User: Which surface does this nanobody cover on its target, a thioredoxin family protein from Streptomyces vinaceus?

Target: MTNYLLFTSTTCGPCKFAKPTIHRVAIEKDVSVDDVVFQEAEGDSMFEVYEVSMVPTLMAIGEDDKEIERLVGKFTASAIGEFMEKTK

Starting nanobody: QVQLVESGGGLVQAGGSLRLSCAASRRLSSNTIIAWFRQAPGKEREFVAKIDLRDDRTTYGDSVKGRFTISRDKGKNTVYLQMDSLKPEDTAVYYCAAFLDRRIGGRIILFDYWGQGTQVTVSS

The predicted pose of the binder on its target:
């Protein structure tokens, strides 16, 4: 079962729109909203370790806790939908 | 929940070597990334190196690439930072940190744990 981590920051304007868009698309794709976790980073260490170079970044994590793929940058409903469909 | 203790710091002349150790209080699960960071007085904390315990993949900061080597001893829950060709600019407090995820109630939550640091001083 795939889990999703959304990396954001408090200073990221586009991140404010990513959350509601992800929730709506998750419902459309039969992805449980409980499988989407929002991770706000308060420093650069978490971003450095997980190699998050820009926010928002949506990371898909498999059952073995391995990253399947990540979506970086522009978060349209179409892009999120395609991402969830191929990683769910 | 995880305690990390750094050791091996000290005073060394430029061009010398040091080996830092990061000992974990318990066995680290394979979904853990161990990283070294450093901070000199008046400067921001800088990424030094990391090792992904899943596959032992290593990554280095640009300022230490080619001089520092991160490794681990699976049997001892210990991660090492071998520092060669040391420069005065490497003087800093070095921190070991563990980054891992846990599944709680079907959710993945990220955690980070930090040691208290060990001082490295490189004299010219």
């Amino acid at each position: 079962m795939t889990n999703y981590l959304l990396f954001t920051s408090t200073t990221c304007g586009p991140c404010k729109f990513a959350k509601p868009t992800i929730h709506r698309v998750a419902i459309e794709k039969d992805v449980s909203v409980d499988d989407v976790v929002f991770q706000e980073a308060e420093g650069d260490s978490m971003f450095e370790v997980y190699e998050v170079s820009m926010v928002p970044t949506l990371m898909a994590i498999g059952e073995d806790d391995k990253e399947i793929e990540r979506l970086v940058g522009k978060f349209t409903a179409s892009a999120i939908g395609e991402f969830m469909e191929k990683t769910k | 929940q995880v305690q990390l203790v750094e050791s091996g710091g000290g005073l060394v002349q430029a061009g010398g070597s040091l080996r830092l150790s990061c000992a974990a209080s318990r066995r680290l699960s394979s979904n853990t990334i161990i990283a070294w960071f450093r901070q000199a007085p008046g400067k921001e904390r800088e990424f030094v190196a990391k090792i992904d315990l899943r596959d032992d993949r290593t990554t280095y900061g640009d300022s230490v690439k080619g001089r520092f080597t991160i490794s681990r001893d699976k049997g001892k829950n210990t991660v090492y930072l071998q520092m060669d060709s040391l420069k005065p600019e490497d003087t800093a407090v070095y921190y070991c940190a563990a980054f891992l995820d846990r599944r709680i109630g079907g959710r993945i939550i990220l955690f980070d744990y930090w040691g208290q640091g060990t001082q490295v001083t490189v004299s010219s």

Model: It covers a target helix bearing Ser45, Met46, Val49 and Tyr50, neighbouring strands with Asn3, Leu5, Phe7, Asp34 and Ile61, and loops carrying Glu51 and Asp65. Numbering runs sequentially along each chain, without an antibody scheme. All structures and outcomes here are computed, not measured, so real binding may differ.

User: With lysine in place of the binder's Leu100, asparagine in place of Asp101 and aspartate in place of Gly106, is the complex more or less stable?

Model: About equally stable, by prediction. In CDR3, Asn101 removes a negative charge beside target Asp65 and hydrogen-bonds to its backbone. Asp106 adds a backbone hydrogen bond to target Ser32, and position 100 stays peripheral. Binder Phe99 loses contact with target Tyr50, so gains and losses may cancel. The starting sequence remains the working design.

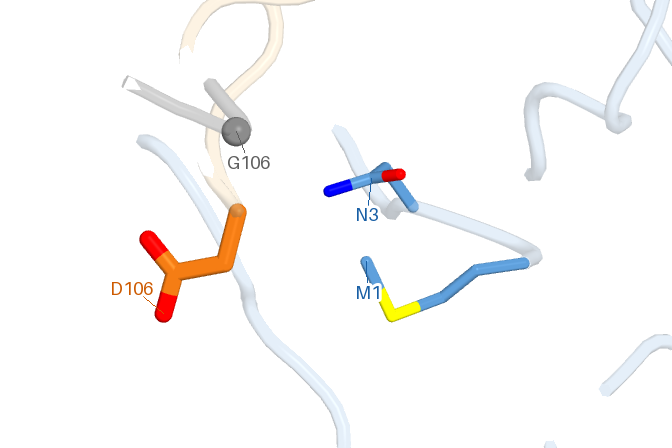
Aspartate in place of Gly106 near target Met1 and Asn3, with the old residue gray, the new one orange and the target's residues blue. Here and below, any dashes link polar atoms that lie close in one sampled model; the text counts only contacts that most of the models share.

User: How does binding fare with arginine in place of Asp101?

Model: Predicted binding improves, and this becomes the working design. Aspartate sat against the like-charged target Asp65, whereas arginine hydrogen-bonds to that residue's backbone and lies against target Tyr50 and Ile61. Since the asparagine design also removed the charge, the added packing may be what helps.

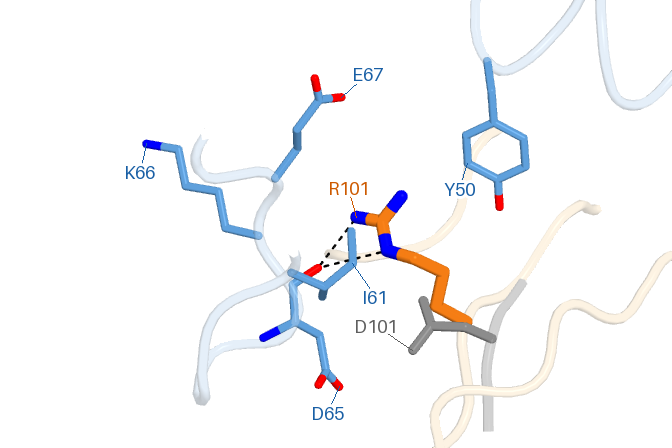
Arginine in place of Asp101, with target Tyr50, Ile61 and Asp65.

User: Do asparagine in place of Lys50, arginine in place of Gly106 and valine in place of Ile108 favour binding?

Model: They strongly disfavour it in the prediction and are dropped. In CDR2, Lys50 formed a salt bridge with target Glu51, while the Gly106 backbone bonded to target Asn3 and Ile108 rested on the strands. The variant cannot be placed reliably, so its contacts and the substitution responsible are unknown.

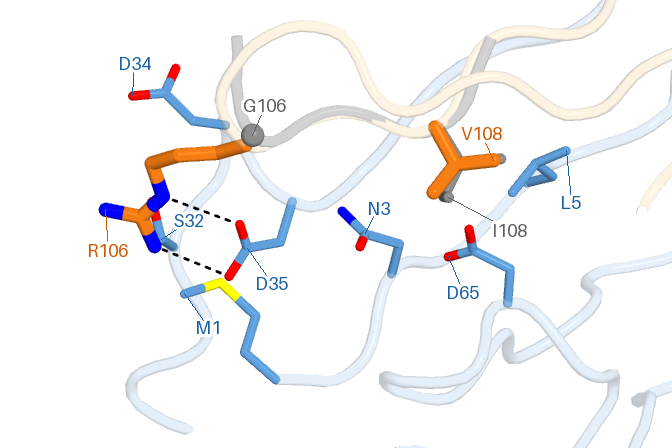
Valine in place of Ile108 and arginine in place of Gly106, with target Asn3, Leu5 and Asp34.

User: Would tyrosine in place of Ile108 make the complex more or less stable?

Model: Less stable, as modelled, so isoleucine stays. It touches target Asn3, Leu5 and Ile61, but tyrosine keeps only Asn3, and binder Arg103 loses its salt bridge to target Asp65. The large ring probably fits this hydrophobic patch poorly.

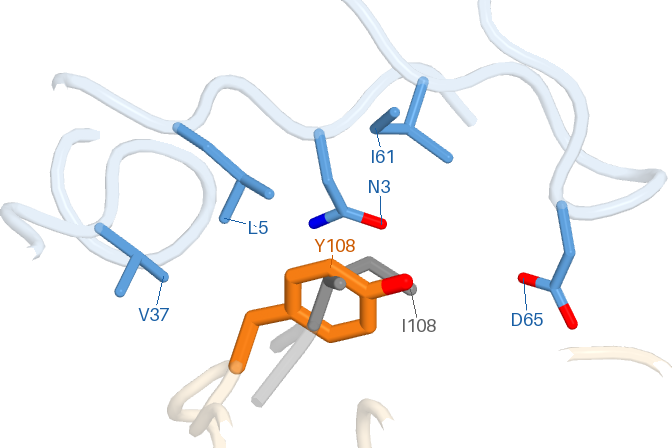
Tyrosine in place of Ile108, with target Asn3, Leu5 and Ile61.

User: What is the outcome of lysine in place of Arg57?

Model: Predicted binding is essentially unchanged, and Arg57 stays. Lysine gives up this CDR2 position's salt bridge to target Glu51. That bridge seems dispensable, perhaps because binder Lys50 also pairs with the same glutamate.

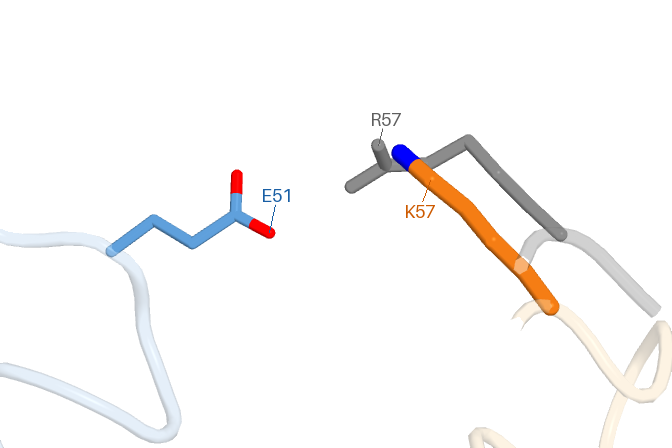
Lysine in place of Arg57, with target Glu51.

User: Is binding favoured by histidine in place of Asn31, valine in place of Ala35 and asparagine in place of Arg57?

Model: It is predicted to be heavily disfavoured, so none is kept. In CDR1, Asn31 hydrogen-bonded to target Asp65 and Ala35 grazed target Val49, while Arg57 supplied the bridge just discussed. No dependable arrangement emerges for this complex, leaving the cause unresolved.

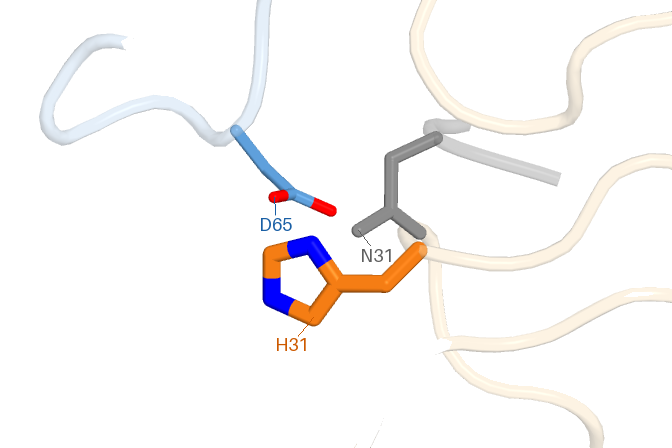
Histidine in place of Asn31, with target Asp65.

User: How stable is the complex with lysine in place of Arg54, asparagine in place of Arg103 and isoleucine in place of Leu110?

Model: Far less stable, by prediction, and the working design stands. Arg54 bonded to the backbone of target Asp64, Arg103 linked target Asn3, Gly62 and Asp65, and Leu110 nestled among target residues including Phe7, Met46 and Tyr50. Both polar and hydrophobic contacts are at stake, but the variant's position is too uncertain to show which fail.

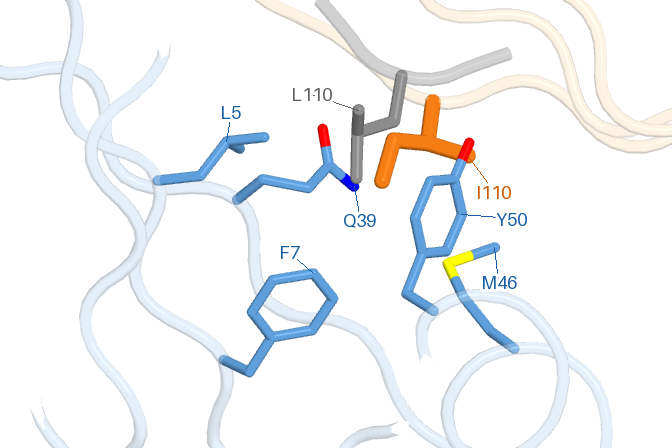
Isoleucine in place of Leu110, with target Phe7, Met46 and Tyr50.

User: Characterise binding with isoleucine in place of Leu100, glycine in place of Arg102 and valine in place of Ile108.

Model: Computed binding improves, and all three enter the working design. Position 100 still only brushes target Tyr50, position 102 has no lasting contact either way, and valine meets target Asn3, Leu5 and Ile61 as isoleucine did. These contacts do not explain the gain, and no single substitution can be credited.

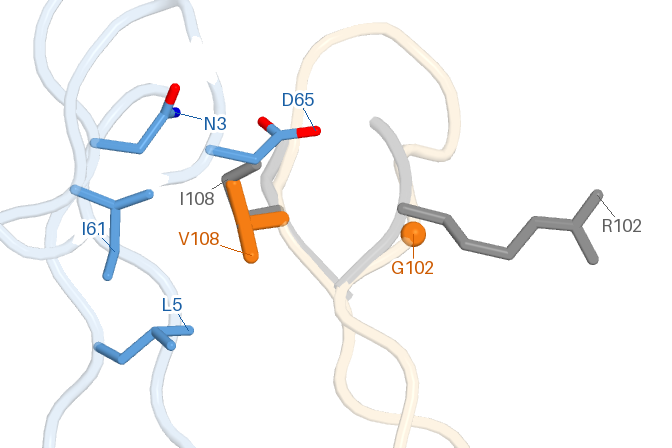
Valine in place of Ile108 and glycine in place of Arg102, with target Asn3, Leu5, Ile61 and Asp65.

User: Do arginine in place of Lys50, isoleucine in place of Val108 and alanine in place of Asp112 favour binding or disfavour it?

Model: They are expected to disfavour it greatly and are discarded. Arginine keeps the bridge to target Glu51 but loses lysine's hydrogen bond to the backbone of target Glu48. Alanine gives up aspartate's contact with target Met46, while position 108 keeps its partners. Either loss could contribute, though neither is isolated.

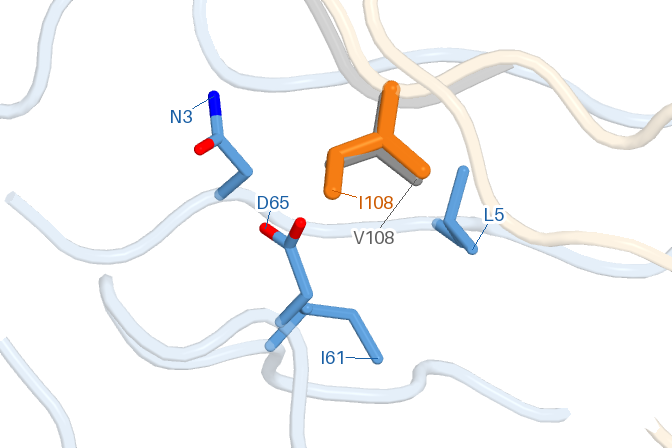
Isoleucine in place of Val108, with target Asn3, Leu5 and Ile61.

User: Does stability rise or fall with arginine in place of Thr59, isoleucine in place of Phe99 and methionine in place of Arg103?

Model: Predicted stability falls sharply, so nothing carries forward. Thr59 hardly reached target Glu51, but Phe99 spread across the target helix, and methionine cannot reproduce Arg103's salt bridge to target Asp65. Those are plausible costs only, as the variant has no trustworthy placement.

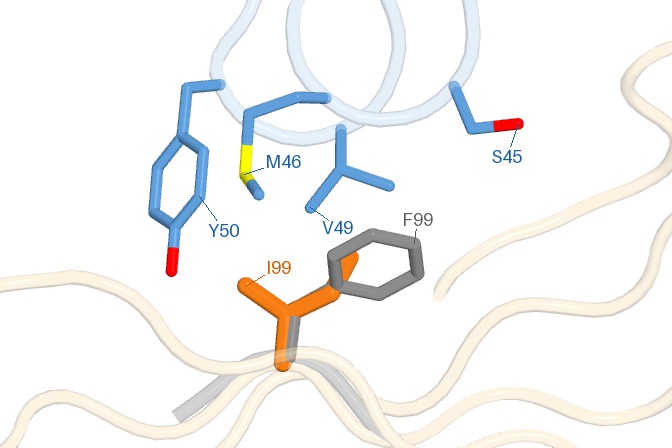
Isoleucine in place of Phe99, overlaid on the working design's pose, with target Ser45, Met46, Val49 and Tyr50.

User: What happens to binding with isoleucine in place of Arg101?

Model: It is about unchanged in the prediction, so the working design keeps arginine. Isoleucine trades the hydrogen bond to target Asp65's backbone for packing against target Ile61 and Asp65, while still touching Tyr50. This suggests that the position needs no positive charge if it covers that partly hydrophobic surface.

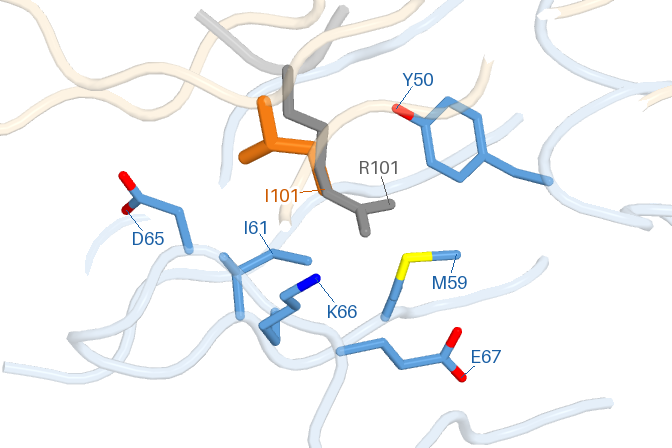
Isoleucine in place of Arg101, with target Tyr50, Ile61 and Asp65.

User: Does glycine in place of Arg107 favour binding?

Model: It strongly disfavours predicted binding and is rejected. The salt bridge from CDR3 to target Asp34 gives way to a hydrogen bond between backbones, and binder Val108 loses target Ile61. The charge pair probably matters, and glycine's flexibility may also loosen the loop.

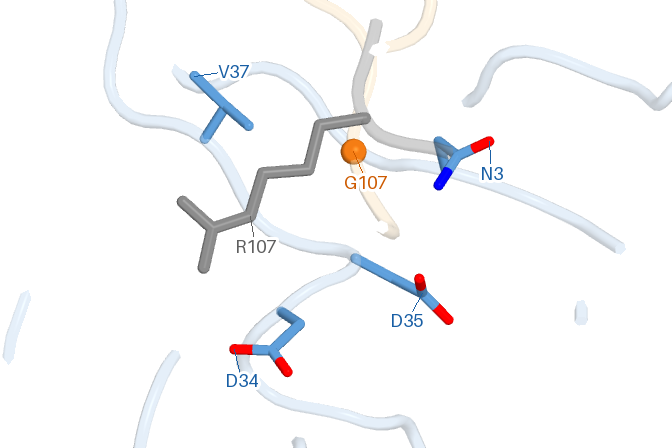
Glycine in place of Arg107, with target Asn3 and Asp34.

User: With tryptophan in place of Leu53, isoleucine in place of Arg101 and leucine in place of Val108, is the complex more or less stable?

Model: More stable, as computed, and all three join the working design. Leu108 keeps valine's partners and adds both packing and a backbone hydrogen bond with target Asp34. Ile101 again covers target Tyr50, Ile61 and Asp65, and position 53 in CDR2 has no steady contact before or after. Since Ile101 alone was neutral, leucine is a plausible contributor, but its effect is not separated from the others.

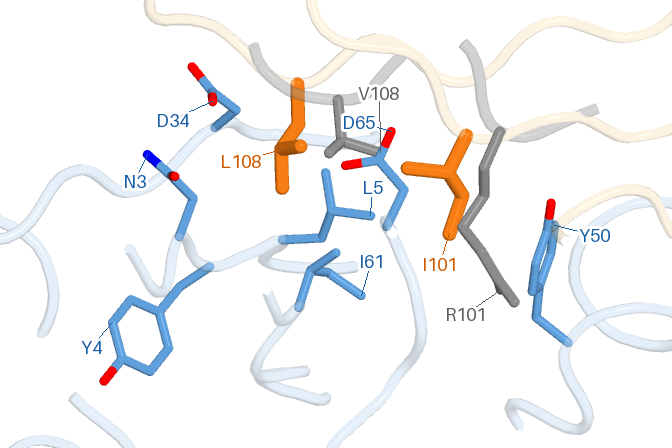
Leucine in place of Val108 and isoleucine in place of Arg101, with target Leu5, Asp34, Tyr50 and Ile61.

User: How does binding respond to tryptophan in place of Phe99?

Model: Modelled binding is impaired, so phenylalanine stays. Both rings contact target Ser45, Met46, Val49 and Tyr50, but with tryptophan, binder Leu108 loses target Asp34 and binder Asp112 loses target Met46. The bigger ring may displace other parts of CDR3.

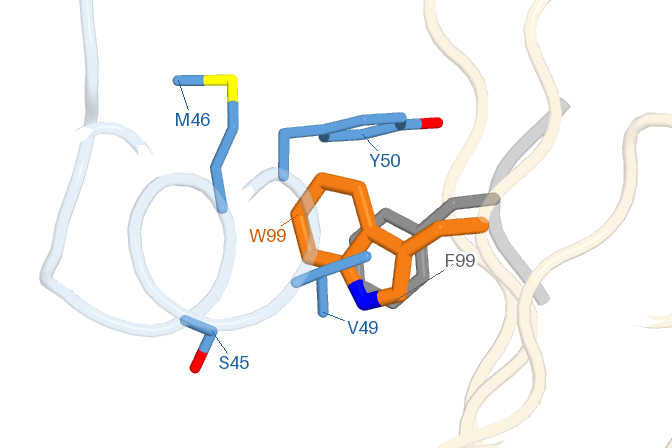
Tryptophan in place of Phe99, with target Ser45, Met46, Val49 and Tyr50.

User: Is phenylalanine in place of Leu110 favourable or unfavourable?

Model: Very unfavourable for predicted binding, and leucine stays. The ring adds target Leu5 and Gln39 to leucine's partners, Phe7, Met46 and Tyr50. Yet binder Leu108 and Asp112 suffer the same losses as in the previous design, suggesting that extra bulk here spoils the fit of neighbouring residues.

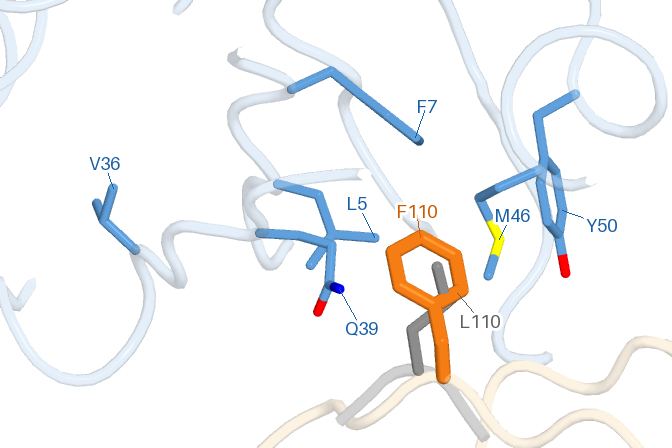
Phenylalanine in place of Leu110, with target Leu5, Phe7, Gln39, Met46 and Tyr50.

User: What happens to stability with leucine in place of Trp53, valine in place of Leu108 and tyrosine in place of Asp112?

Model: The complex is expected to be less stable, so the working design holds. Tyrosine reaches target Glu42 as well as Met46, and position 53 remains without a steady partner, but valine loses leucine's contacts with target Asp34. That fits a role for Leu108 without proving one.

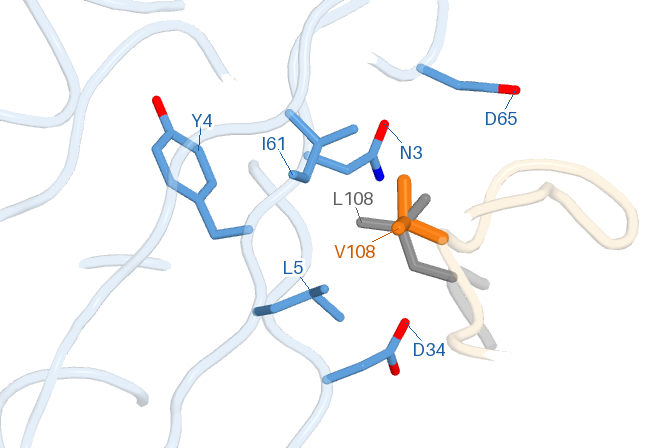
Valine in place of Leu108, with target Asn3, Leu5, Asp34 and Ile61.

User: Characterise binding with leucine in place of Phe99.

Model: Predicted binding is severely impaired, and Phe99 is retained. Leucine still touches target Met46, Val49 and Tyr50 but misses Ser45, while binder Leu108 loses target Leu5 and Asp34. Hydrophobicity alone seems insufficient, and a flat phenyl ring probably covers this helix better.

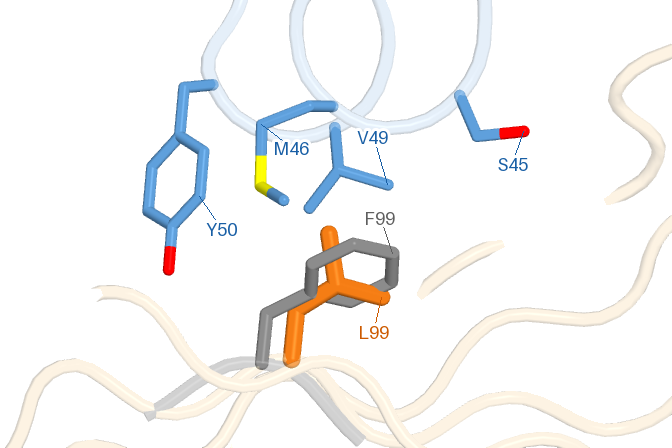
Leucine in place of Phe99, with target Ser45, Met46, Val49 and Tyr50.

User: Do histidine in place of Arg54, leucine in place of Phe99 and valine in place of Ile100 favour binding?

Model: They strongly disfavour it, as modelled, and are not adopted. Histidine eases the like-charge pairing with target Lys66 but scarcely touches it, and position 100 remains marginal. Leu99 again misses target Ser45, which also loses its hydrogen bond from binder Arg45. Given its effect alone, Leu99 could account for much of the decline.

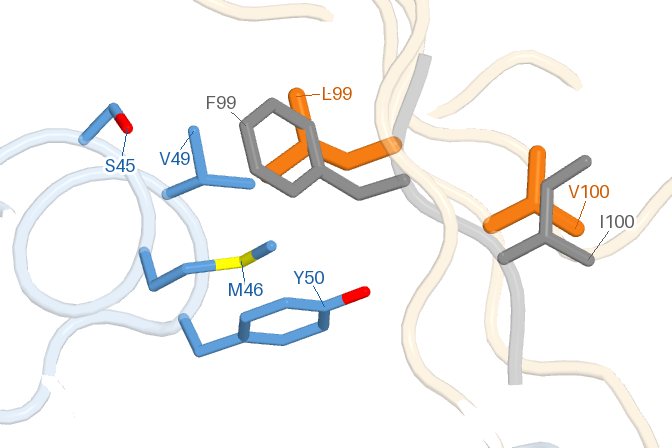
Leucine in place of Phe99 and valine in place of Ile100, with target Ser45, Met46, Val49 and Tyr50.

User: Which design is best overall?

Model: The working design, with tryptophan in place of Leu53, isoleucine in place of both Leu100 and Asp101, glycine in place of Arg102 and leucine in place of Ile108. It is predicted to bind far better than the start, with moderate confidence in its interface.

Final sequence: QVQLVESGGGLVQAGGSLRLSCAASRRLSSNTIIAWFRQAPGKEREFVAKIDWRDDRTTYGDSVKGRFTISRDKGKNTVYLQMDSLKPEDTAVYYCAAFIIGRIGGRLILFDYWGQGTQVTVSS

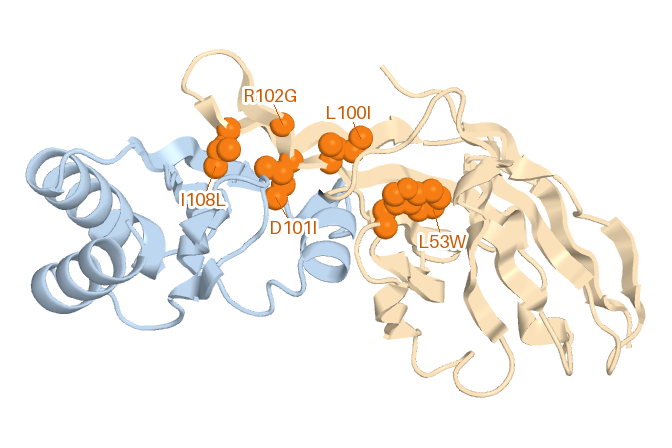
The whole final complex, with the target pale blue, the binder pale orange and side chains that differ from the start as orange spheres.

User: What does this target want from a binder?

Model: The predictions favour closely sized hydrophobic side chains in CDR3: phenylalanine at 99 on the helix, leucine at 110 between helix and strands, and an aliphatic residue at 108, leucine in the best design. At 101, either arginine or isoleucine suits the surface by target Tyr50.

Around that core, they favour positive charges facing the target's acidic residues, most clearly binder Arg107 against target Asp34. Binder Lys50 and Arg103, facing target Glu51 and Asp65, also look worth keeping, though they were only replaced alongside other residues.

They argue against aspartate at 101, glycine at 107, tyrosine at 108, phenylalanine at 110, and either tryptophan or leucine at 99. A side chain that touches more of the target can still lower predicted binding when its neighbours lose their hold.